Target, Mediator of RNA polymerase II transcription subunit 31 from Mucorales: MTTNGDQEKNRFQIELEFIQCLSNPWYLNNLAQQQYFKDPEFINYLEYLTYWKDPEYAKFVMYPHALYFLDLLQYPQFRDYISTSENTQEVHRMQYYHWMYLRNPPRPSEDPAAAPASAQQEQQPSATSSSSAPTS

Starting design, a 72-residue minibinder: SYLRRLERILEMFEKLDPSIEESKKIIRLLIKIFWLMIRADDNGDDDDDDEEEIEEYFDEVMYILERIERRQ

Predicted complex (target, then binder):
């Protein structure tokens, strides 16, 4: 069917694919290098896409952090931040680190490069402030 | 909730216009918070080390932002 419904399906798929690309920090860096962030129409398009944060659209987004990056992209400070290869590499490393922890959580006292404090806290060891508020 | 706190942080981030180095620190902390929120949502751990870690990162962001606010 090649009607307005087909155009809306095509737009939905194009927007979803673009949003999924925003999960890749190097894709964001490439947008900066191609000077898309200097184009006010592109910035308006990024703002338009924030409707994907509504749950009825967000449920289709495979990489939920793409929507967090979309939020950050609304701010020029982040657009400037991700325009530097060094900063982009740091974001990429942080993403890789958390992907590894989601799939293969490290055991305690193993690899300091894996930021063990975060991983150990993920495994629910220390209920410091929340475990025993009640004394009386 | 975490989302309301994020909104306030991003508003302060825009209004206070942190330096390049301050922005770098804040952005790194926000990205860590995002990943922890995703991880916590995914597995649903109780008494959560993730929630405590998220709170620590929020506190650190607020400390940086409040320091910037005071120097204005």

The site is a largely helical surface of the target, running from Pro64 to Leu102 and rich in aromatic residues. The binder covers it mainly with helix 2, while helix 1 meets the target's loop residue Tyr75 and nearby Gln77. All structures and outcomes here are computed, not measured, and real binding may differ. Each design is compared with the reference, the best design so far, and its mutations are carried forward only if it becomes the new reference.

## Design 1: E53H

The predicted effect of E53H on binding is neutral. Binder position 53, on helix 3, makes no steady contact with the target as either glutamate or histidine. The pose shifts, but the starting design remains the reference.

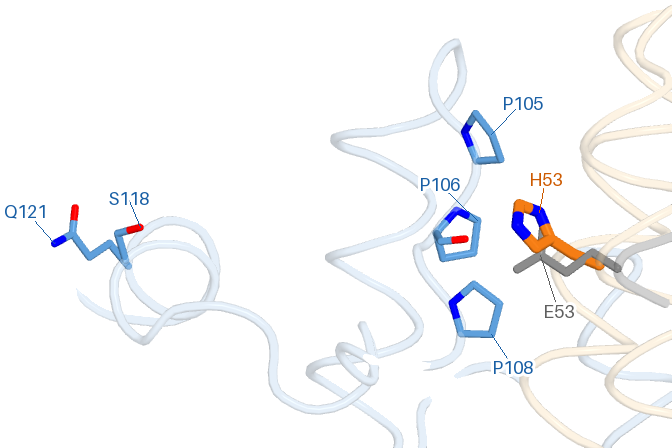
E53H near target Pro105, Pro106, Pro108, Ser118 and Gln121, with the old side chain gray, the new one orange and target residues blue. The close-ups each come from a single predicted structure, whose polar contacts are dashed; the text counts only contacts that most of the models share.

## Design 2: K24I

K24I, applied to this binder, is predicted to yield a far looser complex. Lys24 on helix 2 lies against target Tyr81, whereas the isoleucine variant cannot be placed on the target with confidence. A long, flexible side chain with a charged tip may suit this spot better than a branched hydrocarbon.

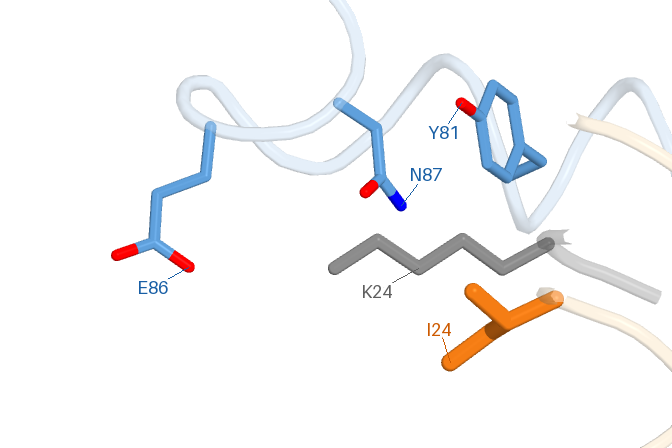
K24I with target Tyr81, Glu86 and Asn87.

## Design 3: I27M and Y57A

Here is the call for I27M with Y57A: predicted binding is down. Ile27 on helix 2 rests on target Phe78 and Tyr81, and methionine keeps these and adds Gln77. Position 57 on helix 3 has no steady target contact either way. The pose shifts, giving binder Ile31 and Trp35 new contacts while Ile38 loses target Pro64. The added contacts bring no net benefit, and neither mutation can be blamed alone.

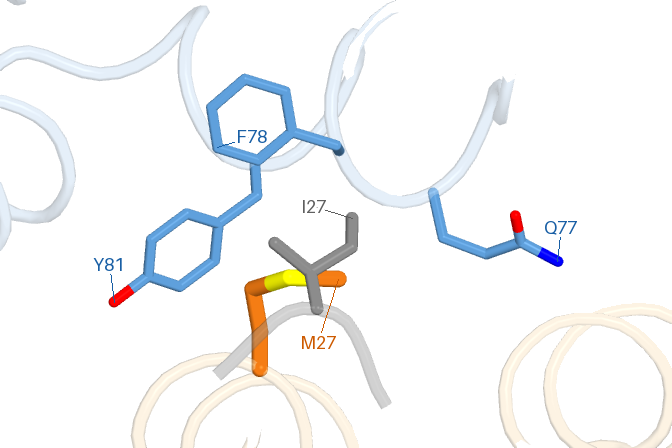
I27M with target Gln77, Phe78 and Tyr81.

## Design 4: I20K

The modelled effect of I20K on binding is favorable, and this design becomes the reference. Ile20 on helix 2 has no steady target contact, while lysine just grazes target Asp80 in a shifted pose. A positive charge near that acid, or the removal of an exposed hydrophobic group, may help, though so faint a contact leaves the cause uncertain.

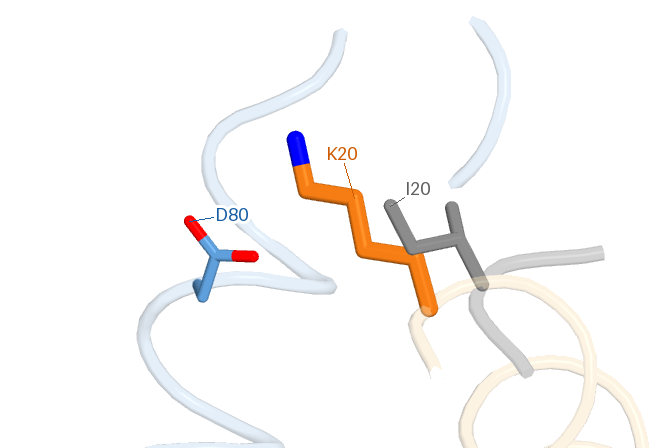
I20K with target Asp80.

## Design 5: K24L

In a word, the prediction for K24L is worse, and by a wide margin. Lys24 again starts against target Tyr81, and leucine, like isoleucine, leaves no reliable pose. Since the two branch differently, the likely problem is the loss of lysine's reach or charge.

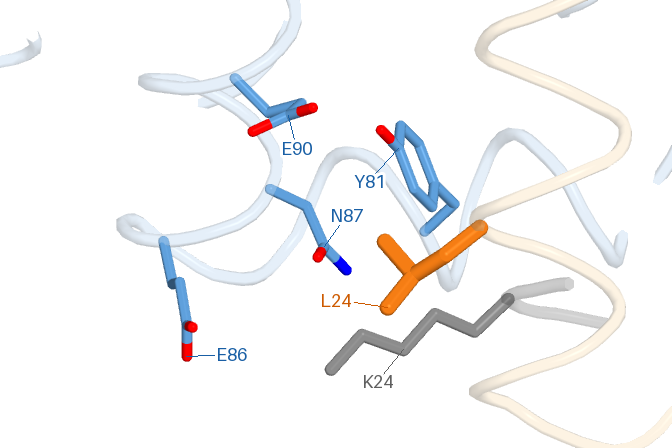
K24L with target Tyr81, Glu86, Asn87 and Glu90.

## Design 6: F13Y and W35F

Versus the reference, the F13Y and W35F variant is predicted to be the weaker binder. On helix 1, Tyr13 keeps the packing of Phe13 against target Gln77 but loses its backbone hydrogen bond to that residue. On helix 2, Phe35 retains tryptophan's contacts with target His65, Gln95 and His98 and adds Met94. The lost hydrogen bond is a plausible cause, but this design alone cannot separate the mutations.

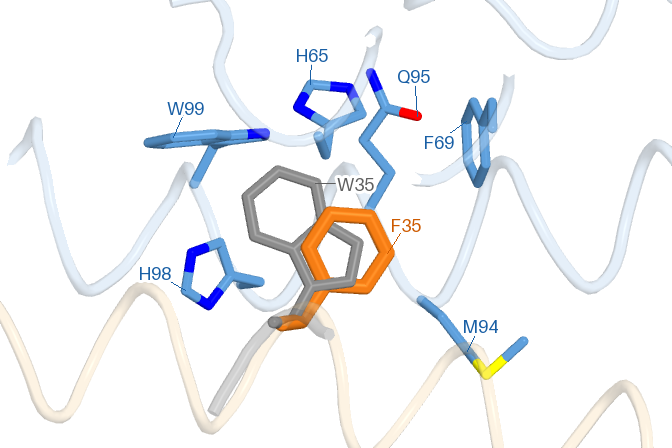
W35F with target His65, Phe69, Met94, Gln95, His98 and Trp99.

## Design 7: W35M and I38M

The effect of W35M with I38M on computed binding is negative. Met35 still meets target His65, Gln95 and His98. One turn along helix 2, Met38 keeps His65 and Tyr68 but trades Pro64 for His98. Flexible methionines may fit less snugly than a flat ring and a branched side chain, although either mutation could account for the loss.

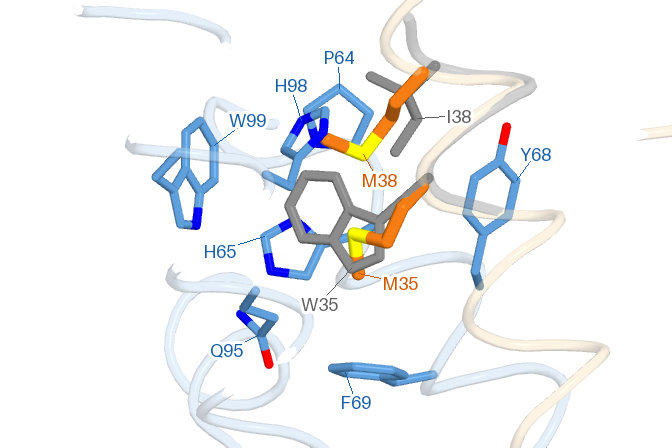
W35M and I38M with target Pro64, His65, Tyr68, Phe69, Gln95, His98 and Trp99.

## Design 8: R39N

Applied to the reference, R39N yields a binder expected to hold the target much more loosely. Arg39 on helix 2 lies against target Tyr101 in the reference, while asparagine only brushes His98 and Arg103. It is probably too short to replace arginine's long chain and flat, charged end against the tyrosine.

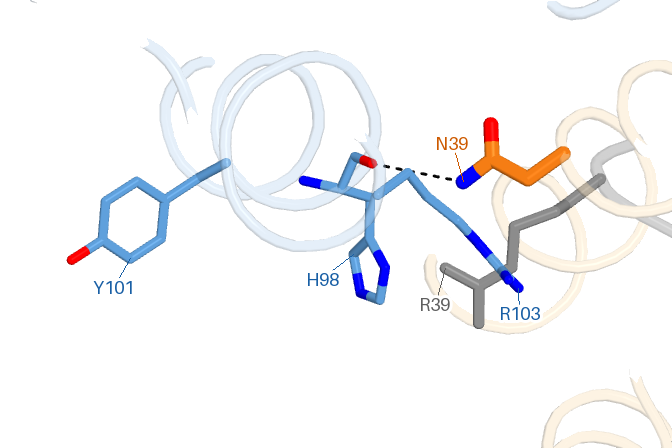
R39N with target His98, Tyr101 and Arg103.

## Design 9: L10S and D47V

For L10S with D47V, the call is that predicted binding goes down. Leu10 on helix 1 sits against target Tyr75, and serine keeps contact and adds a hydrogen bond to it. Position 47 on helix 3 makes no steady target contact before or after. The new bond may not repay the lost hydrophobic surface, but valine could also be responsible.

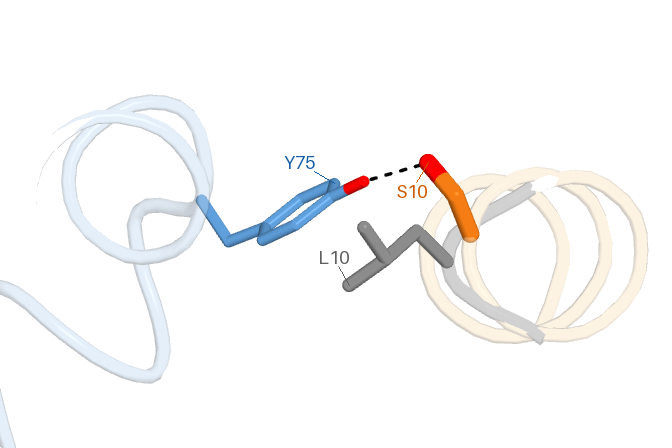
L10S with target Tyr75, the old binder laid onto the new pose.

## Design 10: L10A and R39H

L10A with R39H has a detrimental effect on modelled binding. Ala10 still touches target Tyr75, but His39 gives up arginine's contact with Tyr101 and only skims His98. Binder Ile31 also loses target Phe69, and Ile38 loses Pro64. The result fits a preference for longer side chains at both positions without isolating either.

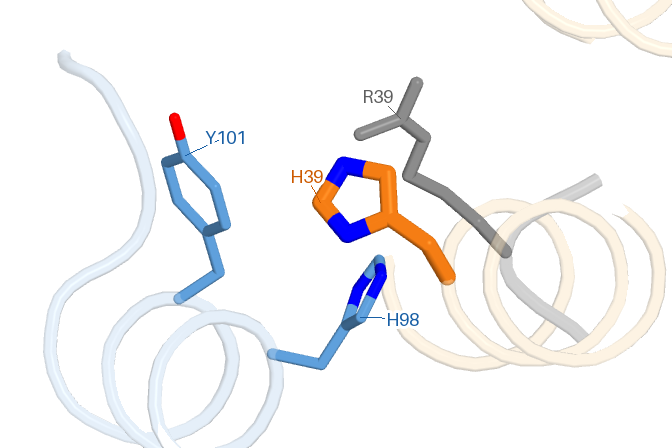
R39H with target His98 and Tyr101.

## Design 11: F13L

Summed up in a word, the prediction for F13L is worse. Phe13 packs against target Gln77 and hydrogen-bonds to it through the backbone, whereas leucine holds no steady target contact. The ring may be what seats this part of helix 1 close enough for that bond.

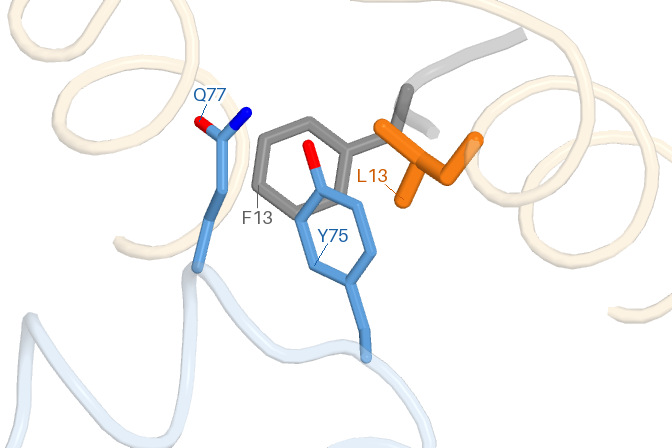
F13L with target Tyr75 and Gln77.

## Design 12: W35F

Versus the reference, the W35F variant is probably the stronger binder, as modelled, and it becomes the new reference. Phenylalanine meets the same target residues as tryptophan, His65, Gln95 and His98, so the contacts do not explain the gain. The smaller ring may simply fit better. Because Design 6 starts from the same reference, its loss now points to F13Y, alone or in combination with W35F.

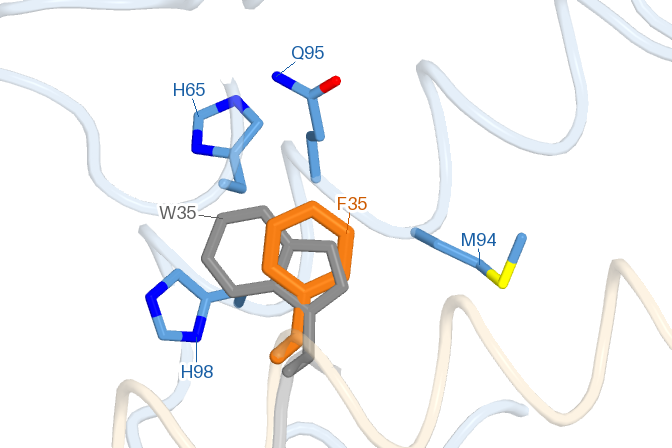
W35F with target His65, Met94, Gln95 and His98.

## Design 13: F34W

The predicted effect of F34W on binding is strongly negative. Phe34 on helix 2 nestles against target Tyr68 and Leu72, and tryptophan keeps only Tyr68. Its larger ring system may be too bulky to settle into the same space.

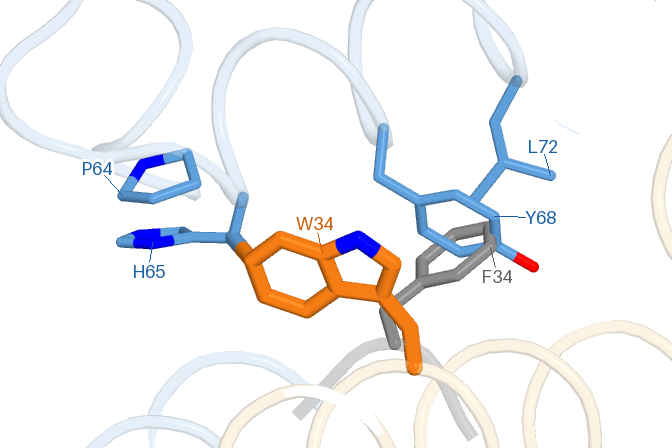
F34W with target Pro64, His65, Tyr68 and Leu72.

## Design 14: R28E and K32R

R28E and K32R together yield a tighter predicted binder, which becomes the reference. The salt bridge to target Glu90 moves one turn along helix 2, from Arg28 to Arg32, which also keeps lysine's contact with Met94. Glu28 hydrogen-bonds to target Tyr81 and lies against Tyr81 and Met94, although it sits close to the like charge of Glu90.

Elsewhere, binder Lys24 gains a hydrogen bond to target Asn87, Ile31 gains Leu72, and Arg39 moves from Leu102 back to Tyr101. The rearranged polar network plausibly outweighs the repulsion, and the credit belongs to the pair.

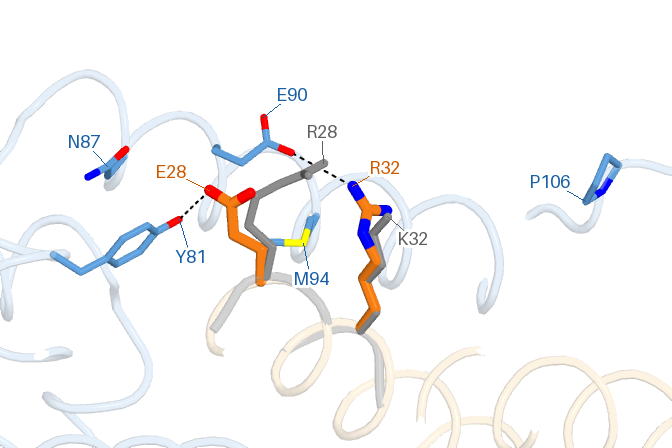
R28E and K32R with target Tyr81, Asn87, Glu90, Met94 and Pro106.

## Design 15: F34W

Here is the call for F34W on the new reference: predicted binding is down. This time tryptophan keeps both target Tyr68 and Leu72, but binder Ile38 loses Pro64. Losing Leu72 therefore cannot be the general explanation, while excess bulk fits both results.

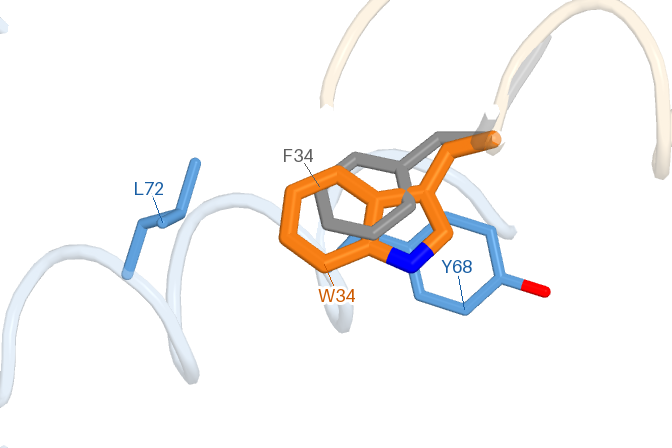
F34W with target Tyr68 and Leu72.

## Design 16: E11D

The effect of E11D on computed binding is neutral, and the reference stands. Glu11 on helix 1 has no steady target contact, and aspartate only grazes Tyr75. Binder Asp42 gains target Leu102, and Glu28 is no longer close to Glu90, yet neither brings a clear benefit.

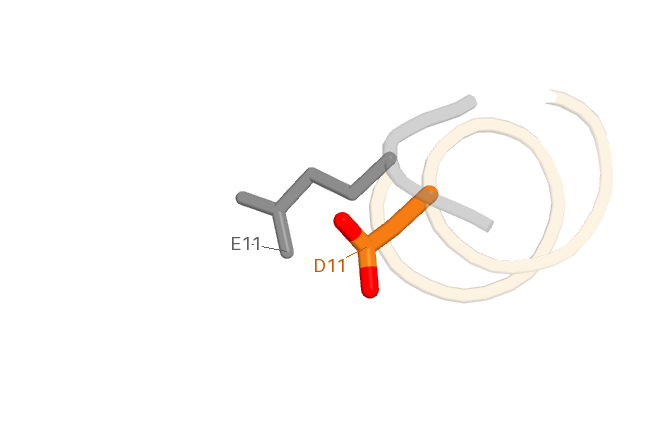
E11D, with no target residue close enough to be drawn.

## What the predictions favor

The best design overall is Design 14, carrying I20K, R28E, K32R and W35F. It is predicted to bind far better than the starting design, with a confidently modelled interface.

Final sequence: SYLRRLERILEMFEKLDPSKEESKKIIELLIRIFFLMIRADDNGDDDDDDEEEIEEYFDEVMYILERIERRQ

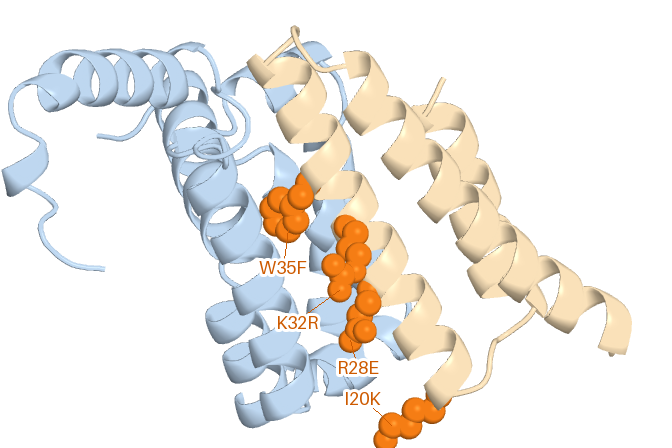
The final complex, with the target pale blue, the binder pale orange and side chains that differ from the start as orange spheres.

The predictions favor a closely fitted hydrophobic face on helix 2. Binder Ile27 covers target Phe78 and Tyr81, the unvaried Ile31 meets Phe69, Leu72, Val91 and Met94, and Ile38 meets Pro64, His65, Tyr68 and His98. Phenylalanine is preferred to tryptophan both at binder position 34, against target Tyr68 and Leu72, and at 35, against His65, Gln95 and His98. On helix 1, Leu10 and Phe13 hold the target's Tyr75 and Gln77 region, with Glu14 also against Tyr75.

Around that face, the predictions favor charged side chains: binder Lys20 near target Asp80, Lys24 at Tyr81 and Asn87, Glu28 and Arg32 as a pair serving Tyr81 and Glu90, and Arg39 on Tyr101.

The changes most clearly to avoid are isoleucine or leucine at binder position 24, tryptophan at 34 and asparagine at 39, followed by leucine and probably tyrosine at 13. Smaller residues at 10, histidine at 39 and methionine at 27, 35 or 38 are suspect, but appear only in paired mutations. The changes at positions 11 and 53 make little predicted difference.